# Side-chain chemistry in a minibinder for an NTF2 fold immunity protein

A surface that mixes aromatic rings with charged groups poses a chemical problem: a binder must cover the rings without stranding the charges away from water. Such a site lay on the target, an NTF2 fold immunity protein domain-containing protein from Pseudomonadota. All structures and binding outcomes here were estimated by computation, and none was measured.

Target sequence (possibly one domain): MENAKEILFKFFDEMYLWNKDAYQYTQENGFSSKTQKVLLSILEPIVKKFCTKKISDRISVKCSEIPKYDKNNLLLERTEEINKNKIAFYIRELNRSKSLYKYTLIYKNGVWLIDRKDWFVEFDNKWEKHYI

Starting 86-residue minibinder: MSSIEEVIEEIKRVAGKDDEEIKKLLSKLAQELNKIPGIKGFTIRYRDGRVLARWINSKNKPQSWQGDLDDFLEEVKRVVEMERSQ

Predicted starting complex, target first:
């Protein structure tokens, strides 16, 4: 049985690979509507595997030369056990905006799933919902 | 060199030296960015070398970016390329 942290970091691994492949595909094919649809079709199974349905409207197919979700550039700063079925992980991105993210996972039907990703807006000292 | 590129280079010249001049140049940069048809409502807040930017893209989706000034200037180049290629 995988714990919540293991699930989150496996999600990072799969998203990292998608982002790398998506950038290469975009370089070869351009970023047309057809390309975006292809990229989305590959991304959706990953999101379905690791995330609740709440995440479905927070998916983006934009990608860049430096892929998102590289574990070597992410630091787990804090873990918050909200209750036995709900945990938040505070993840710092080290090599870009130095952004702070909060991933909230819930335990549902025997598995941990990502239910929410938030981004800390330092200028307003507030958390905002963010895209996966 | 476009007017956006000229403003970026001016910001780089004064970075770390004059925060009030950086704020003025960032305001000018936002004005130039808002002239691009795929960009709407581009705003830039600046504090202690950090930037918060928000805008609406050509697909009417809200965009936000936060980080160090020098990284922001590179992000602007990417955003311009993306929206002009649409």
């Amino acid at each position: 049985m995988e714990n919540a942290k293991e699930i989150l970091f496996k999600f990072f691994d799969e998203m990292y690979l998608w982002n790398k492949d998506a950038y290469q595909y975009t370089q070869e094919n351009g970023f047309s509507s057809k390309t975006q649809k292809v990229l989305l079709s590959i991304l959706e199974p990953i999101v379905k595997k690791f995330c609740t349905k709440k995440i479905s409207d927070r998916i983006s197919v934009k990608c860049s030369e430096i892929p998102k979700y590289d574990k070597n550039n992410l630091l787990l700063e804090r873990t918050e056990e909200i209750n036995k079925n709900k945990i938040a992980f505070y993840i710092r991105e080290l090599n870009r905006s130095k952004s702070l993210y909060k991933y909230t996972l819930i335990y549902k039907n025997g598995v941990w799933l990502i239910d929410r990703k938030d981004w800390f807006v330092e200028f307003d000292n507030k958390w905002e919902k963010h895209y996966i | 060199m476009s007017s956006i590129e000229e403003v970026i280079e001016e910001i780089k010249r004064v970075a770390g030296k004059d925060d009030e001049e950086i704020k003025k140049l960032l305001s000018k940069l936002a004005q130039e960015l808002n002239k691009i048809p795929g960009i709407k409502g581009f705003t830039i807040r600046y504090r202690d070398g950090r930037v918060l930017a928000r805008w609406i893209n050509s697909k009417n989706k809200p965009q936000s970016w936060q980080g160090d000034l020098d990284d922001f200037l590179e992000e602007v180049k990417r955003v311009v390329e993306m929206e002009r290629s649409q």

The binder initially laid its strands against target Trp119, Val121 and Phe123, beside the acidic Glu122, Asp124 and Glu128. Each candidate carried replacements in the template, meaning the best design so far, and was compared with it.

## Candidate 1: p.Arg50Lys

Binder Arg50, on strand 2, formed a salt bridge with target Glu122, hydrogen-bonded to the Ser97 backbone and lay against Phe123. Under p.Arg50Lys, predicted binding was far worse, with no reliable pose. Lysine kept the charge, so arginine's flat, hydrogen-bonding guanidinium group probably mattered.

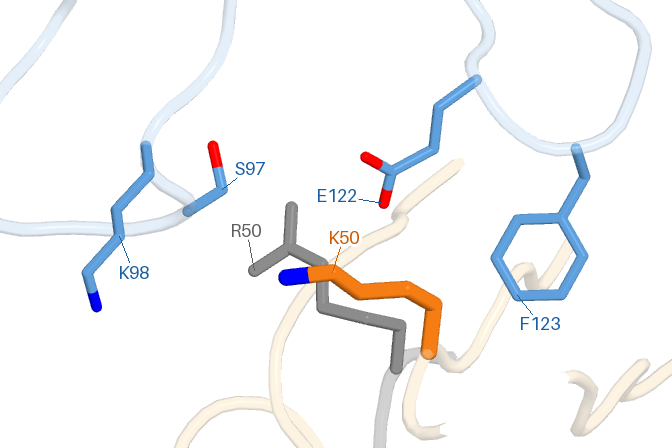
Position of p.Arg50Lys, overlaid on the template's pose near target Ser97, Glu122 and Phe123, with the old side chain gray, the new orange and target residues blue. The close-ups each come from a single predicted structure, whose polar contacts are dashed; a bond that most other predictions lack is treated as absent in the text.

## Candidate 2: p.Leu52Trp

Binder Leu52, also on strand 2, rested on target Val121 and Phe123. Once p.Leu52Trp was introduced, the predicted interaction weakened sharply, and the complex could not be modelled reliably. The indole may have been too bulky for this hydrophobic spot.

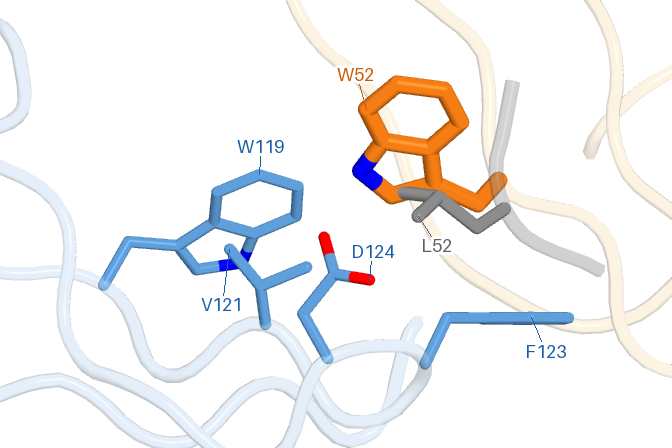
Close-up of p.Leu52Trp with target Trp119, Val121 and Phe123.

## Candidate 3: p.Arg50Pro, p.Leu52Ile, p.Arg54His

Besides Arg50 and Leu52, this candidate altered binder Arg54, which paired with target Glu128. Following these replacements, predicted binding was severely impaired, leaving the pose uncertain. Proline suits strands poorly and histidine is mostly uncharged, but their effects could not be separated.

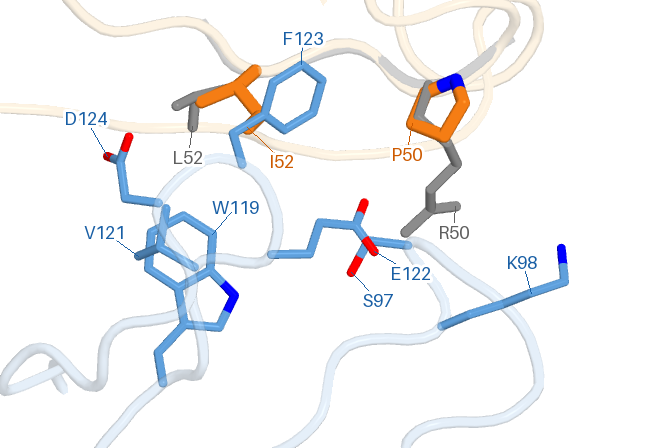
Overlay of p.Arg50Pro and p.Leu52Ile on the template's pose, near target Val121, Glu122 and Phe123.

## Candidate 4: p.Leu52Ile, p.Glu75Trp, p.Arg78Gln

Leu52 was changed with two residues of binder helix 3: Glu75, which lacked a steady contact, and Arg78, which grazed target Ser64. Relative to the template, this candidate was expected to bind far worse and had no dependable pose. Isoleucine's branching may have spoiled the packing, although the helix replacements could also have contributed.

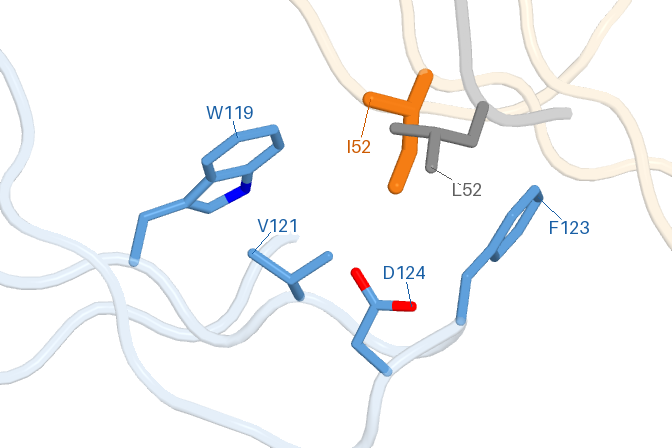
Close-up of p.Leu52Ile with target Val121 and Phe123.

## Candidate 5: p.Tyr46Lys, p.Arg50Met, p.Arg54Tyr

Binder Tyr46, on strand 1, only brushed target Phe123, while Arg50 and Arg54 paired with Glu122 and Glu128. The variant was predicted to associate much less readily, without a trustworthy placement. Neither methionine nor tyrosine could preserve a salt bridge, a plausible cause.

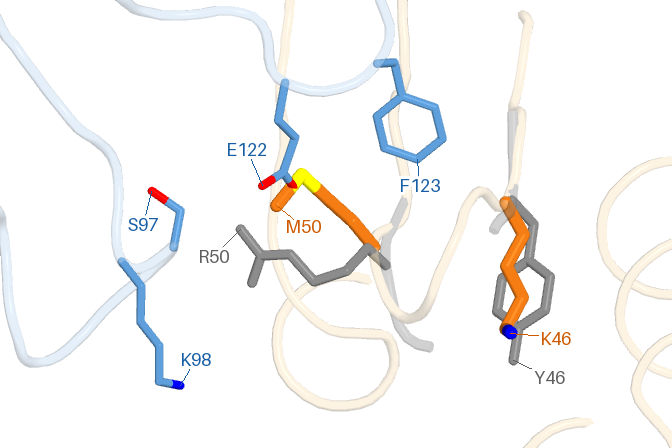
Overlay of p.Arg50Met and p.Tyr46Lys on the template's pose, near target Glu122 and Phe123.

## Candidate 6: p.Arg45Phe

Binder Arg45, on strand 1, lay against target Phe123 and paired with Asp124. With p.Arg45Phe, the binder was predicted to hold much more loosely, in no clear orientation. A ring might still have met Phe123, but it offered the carboxylate no partner.

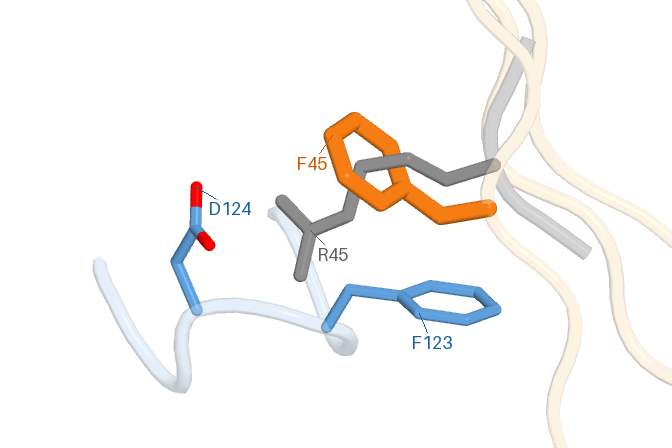
Close-up of p.Arg45Phe with target Phe123 and Asp124.

## Candidate 7: p.Arg45Tyr, p.Tyr46Met, p.Leu52Ile

All three original binder residues touched target Phe123, Tyr46 only marginally. Under these replacements, computed binding was far worse and the pose unresolved. Losing Arg45's bridge to target Asp124 may have been enough, though it was not isolated here.

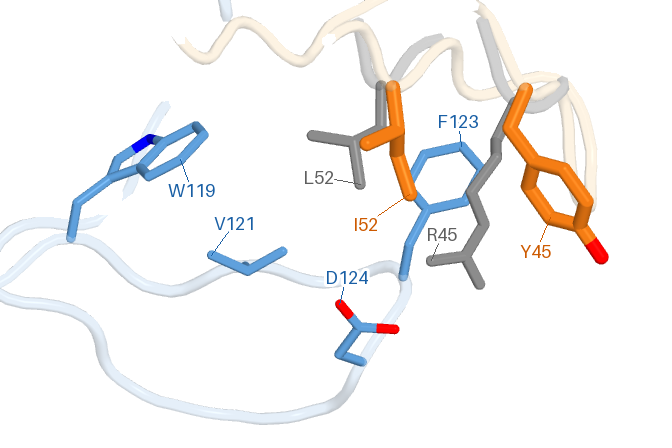
Overlay of p.Leu52Ile and p.Arg45Tyr on the template's pose, near target Val121, Phe123 and Asp124.

## Candidate 8: p.Arg50Phe

Binder Arg50 linked target Ser97, Glu122 and Phe123. Once p.Arg50Phe was introduced, the modelled interaction weakened greatly, and no convincing complex emerged. Lysine had offered charge and phenylalanine flatness; the position apparently needed arginine's combination of these with hydrogen bonding.

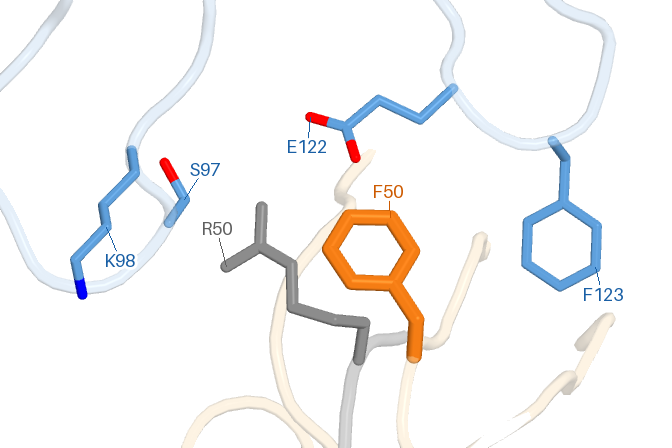
Close-up of p.Arg50Phe with target Ser97, Glu122 and Phe123.

## Candidate 9: p.Leu52Phe, p.Arg54Leu, p.Gln86His

Binder Leu52 covered target Val121 and Phe123, Arg54 paired with Glu128, and the terminal Gln86 had no lasting contact. Following these replacements, the complex showed greatly impaired predicted binding and no settled geometry. Crowding at 52 or lost charge at 54 could have been responsible.

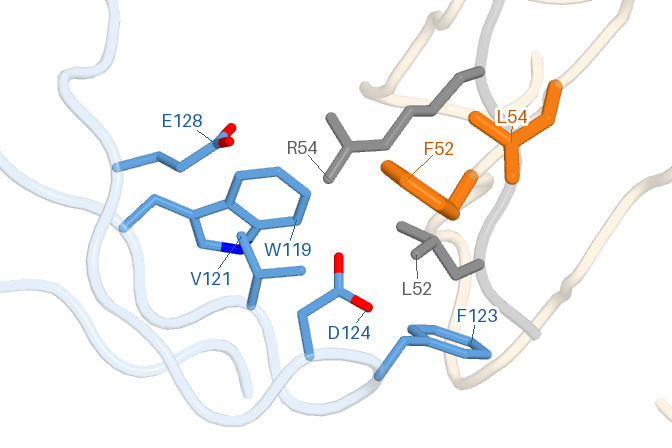
Close-up of p.Leu52Phe and p.Arg54Leu with target Val121, Phe123 and Glu128.

## Candidate 10: p.Arg45Ala, p.Tyr46Arg, p.Asp71Gly

Binder Arg45 engaged target Phe123 and Asp124, whereas Tyr46 skimmed Phe123 and Asp71, on helix 3, skimmed Arg96. Relative to the template, the candidate was predicted to bind far worse, with no credible pose. Neighbouring strand residues point opposite ways, so Arg46 probably could not substitute for Arg45; glycine may also have loosened the helix.

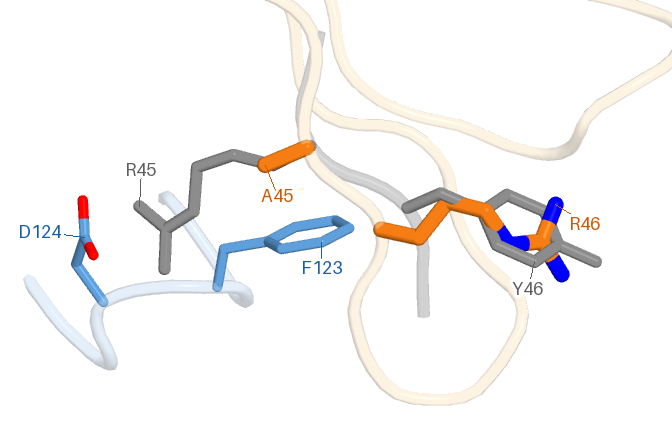
Overlay of p.Arg45Ala and p.Tyr46Arg on the template's pose, near target Phe123 and Asp124.

## Candidate 11: p.Arg47Trp

Binder Arg47, on strand 1, hydrogen-bonded to the backbone of target Glu122 and leaned on Phe123. The p.Arg47Trp variant was predicted to associate far less readily and could not be placed reliably. Tryptophan may have been too rigid and bulky here. The starting design remained the template.

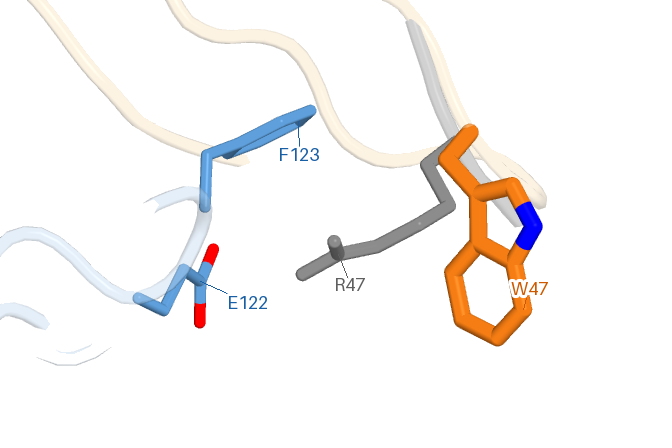
Overlay of p.Arg47Trp on the template's pose, near target Glu122 and Phe123.

## Candidate 12: p.Gln66Glu

Binder Gln66, on strand 3, contacted target Trp119, Val121 and Glu122 and hydrogen-bonded to the backbones of Phe120 and Glu122. With p.Gln66Glu, the binder was predicted to hold more tightly, and this became the template.

Glu66 hydrogen-bonded to the backbones of target Glu122 and Phe123 and added packing against Phe123. A carboxylate accepts hydrogen bonds well from backbone NH groups, which may have outweighed the nearby like charge of Glu122. Elsewhere, binder Asp68 gained a salt bridge with target Arg96, and binder Gln63 a hydrogen bond to target Tyr131.

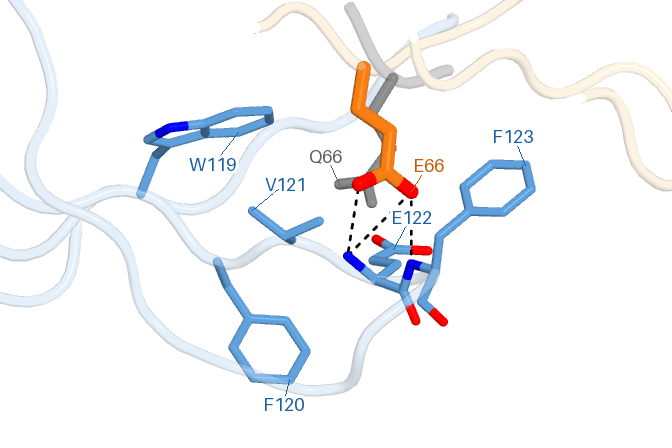
Close-up of p.Gln66Glu with target Trp119, Phe120, Val121, Glu122 and Phe123.

## Candidate 13: p.Arg45Lys, p.Leu52Trp, p.Ser85Asn

Binder Arg45 and Leu52 flanked target Phe123, while Ser85, near the C-terminus, touched Ser32 and hydrogen-bonded to Phe31, Ser33 and Gln36. Under these replacements, expected binding was far worse, with no secure pose. Tryptophan at 52 had been damaging alone, so little could be inferred about the others.

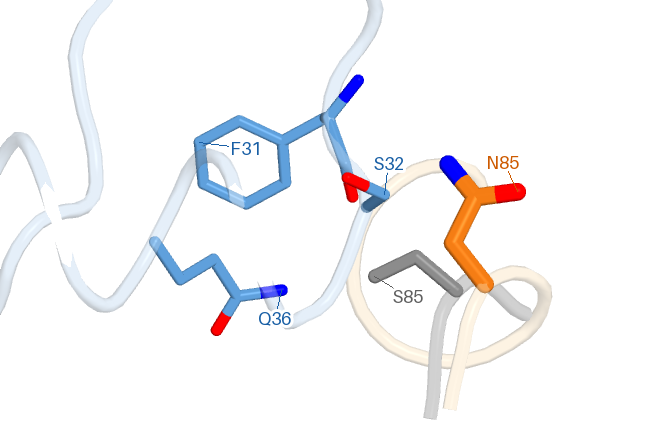
Overlay of p.Ser85Asn on the template's pose, near target Phe31, Ser32 and Gln36.

## Candidate 14: p.Val51Tyr, p.Leu52Asp, p.Arg54Lys

Binder Val51 grazed target Phe123, Leu52 covered the hydrophobic patch, and Arg54 now paired with both Asp124 and Glu128. Once these replacements were introduced, the predicted interaction weakened drastically and the pose became unreliable. Burying aspartate against nonpolar groups was a likely cost, though not tested alone.

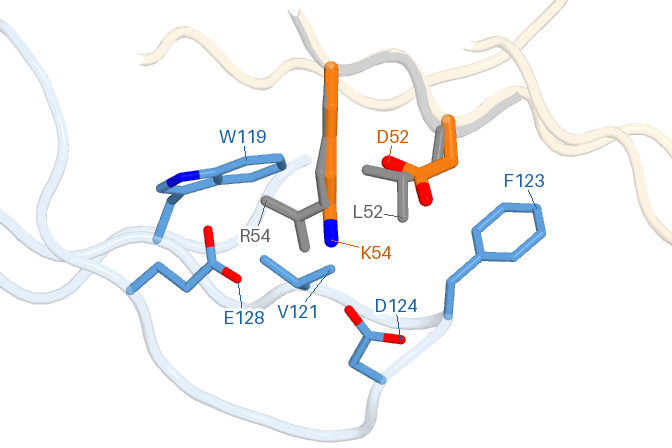
Overlay of p.Leu52Asp and p.Arg54Lys on the template's pose, near target Val121, Phe123, Asp124 and Glu128.

## Candidate 15: p.Arg54Leu, p.Asp71Ala, p.Arg78Leu

Binder Arg54 bridged target Asp124 and Glu128, Asp71 now paired with Arg96 and hydrogen-bonded to Ser97, and Arg78 rested on Ser64. Following these replacements, modelled binding was heavily impaired, without a definite pose. Nonpolar side chains presumably left the target's charges unpartnered.

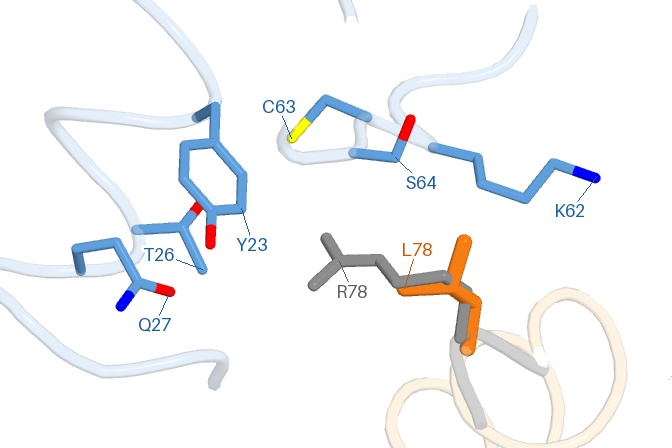
Close-up of p.Arg78Leu with target Tyr23, Cys63 and Ser64.

## Candidate 16: p.Lys59Gln, p.Ser64Gly, p.Ser85Asn

Binder Lys59, in a loop, scarcely reached target Gln36; Ser64, on strand 3, lay against Trp119; and Ser85 bonded to the Phe31–Gln36 stretch. Relative to the template, this candidate was predicted to bind far better, and all three replacements were carried forward.

Gln59 packed against target Val61 and hydrogen-bonded to its backbone, while Gly64 and Asn85 made only faint contacts. Binder Leu52 gained target Trp119, and binder Lys61 engaged target Ile59 and Tyr131, although the Gln63–Tyr131 and Glu66–Val121 contacts disappeared. Glycine may have made room around Trp119, but no replacement could be credited individually.

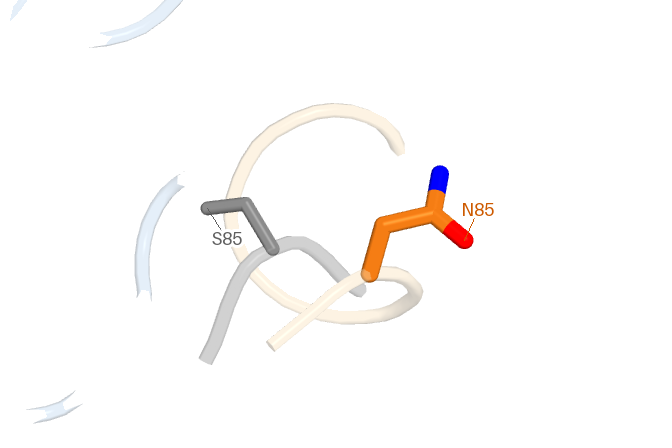
Close-up of p.Ser85Asn, with the old binder laid onto the new pose and no target residue near enough to draw.

## Candidate 17: p.Arg54Leu, p.Lys61Met, p.Asp68Trp

Binder Arg54 paired with target Asp124 and Glu128. On strand 3, Lys61 met Tyr131 and the Ile59 backbone, and Asp68 paired with Arg96. The variant was predicted to associate much less readily, with no believable pose. Each replacement removed a charged group with a polar partner, so any could have contributed.

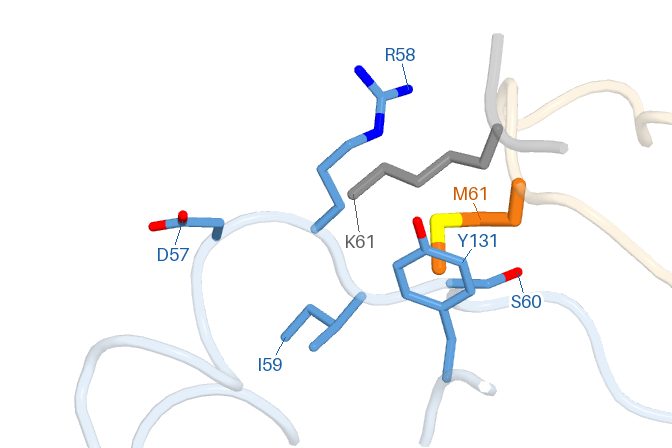
Close-up of p.Lys61Met with target Ile59, Ser60 and Tyr131.

## Candidate 18: p.Asp70Glu

Binder Asp70, on helix 3, hardly reached target Arg96. With p.Asp70Glu, the binder was predicted to hold about as tightly as the template, which was retained. The longer Glu70 packed against Arg96 and formed a salt bridge, perhaps redundant because binder Asp68 had already supplied a partner.

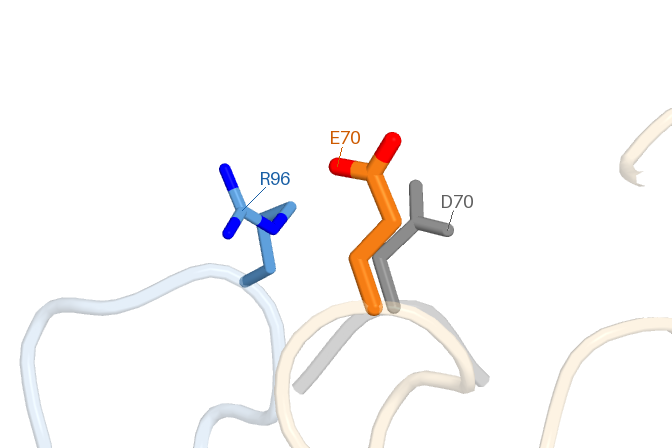
Close-up of p.Asp70Glu with target Arg96.

## Candidate 19: p.Arg78Asp, p.Glu81Arg, p.Gln86Asn

On binder helix 3, Arg78 rested on target Ser64 and Glu81 hydrogen-bonded to Tyr23 and Gln27; Gln86 brushed Phe31 and Ser32. Under these replacements, predicted binding was better, and all three were kept.

Asp78 still met target Ser64 and added a hydrogen bond to the Glu65 backbone. Arg81 lay against Tyr23 and hydrogen-bonded to Thr26 and the Cys63 backbone, while Asn86 remained peripheral. Binder Glu75 gained a salt bridge with target Lys68. The exchanged charges may have seated the helix better, though their contributions were not separated.

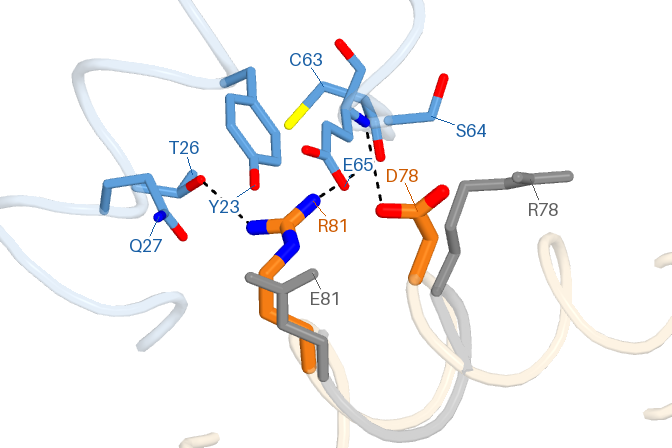
Close-up of p.Glu81Arg and p.Arg78Asp with target Tyr23, Thr26, Cys63, Ser64 and Glu65.

## The final design

Candidate 19 was the overall best, with a confidently modelled interface and far better predicted binding than the start. It carried p.Lys59Gln, p.Ser64Gly, p.Gln66Glu, p.Arg78Asp, p.Glu81Arg, p.Ser85Asn and p.Gln86Asn.

Final sequence: MSSIEEVIEEIKRVAGKDDEEIKKLLSKLAQELNKIPGIKGFTIRYRDGRVLARWINSQNKPQGWEGDLDDFLEEVKDVVRMERNN

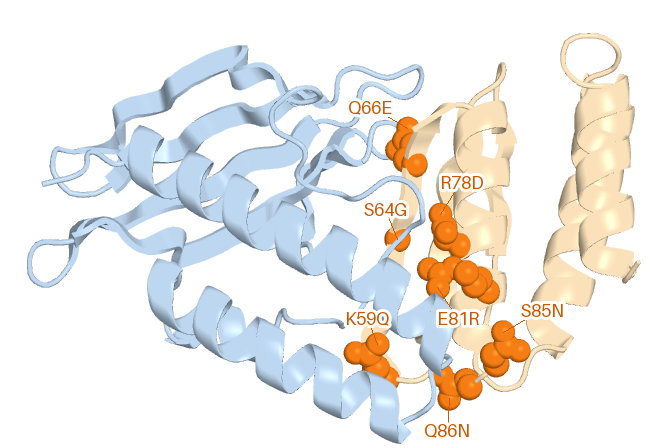
The whole final complex, with the target pale blue, the binder pale orange and side chains differing from the start as orange spheres.

## What this target wants from a binder

The predictions favored arginines at binder positions 45, 47 and 50, surrounding target Phe123, with Arg45 and Arg50 also pairing with Asp124 and Glu122. They favored leucine at 52 against target Trp119, Val121 and Phe123, and glutamate at 66 against the Glu122–Phe123 backbone. Binder Arg54, facing target Asp124 and Glu128, and Asp68 and Asp71, beside target Arg96 and Ser97, also appeared worth keeping, although none was changed alone.

At the edges, the predictions favored binder Gln59 with Gly64 and Asn85, and Asp78 with Arg81 and Asn86, each as a group; Gln59, Asp78 and Arg81 all reached target backbone. They argued against aromatic substitutes for the core arginines, lysine at 50 and tryptophan at 52, and offered no reward for an extra salt bridge to target Arg96.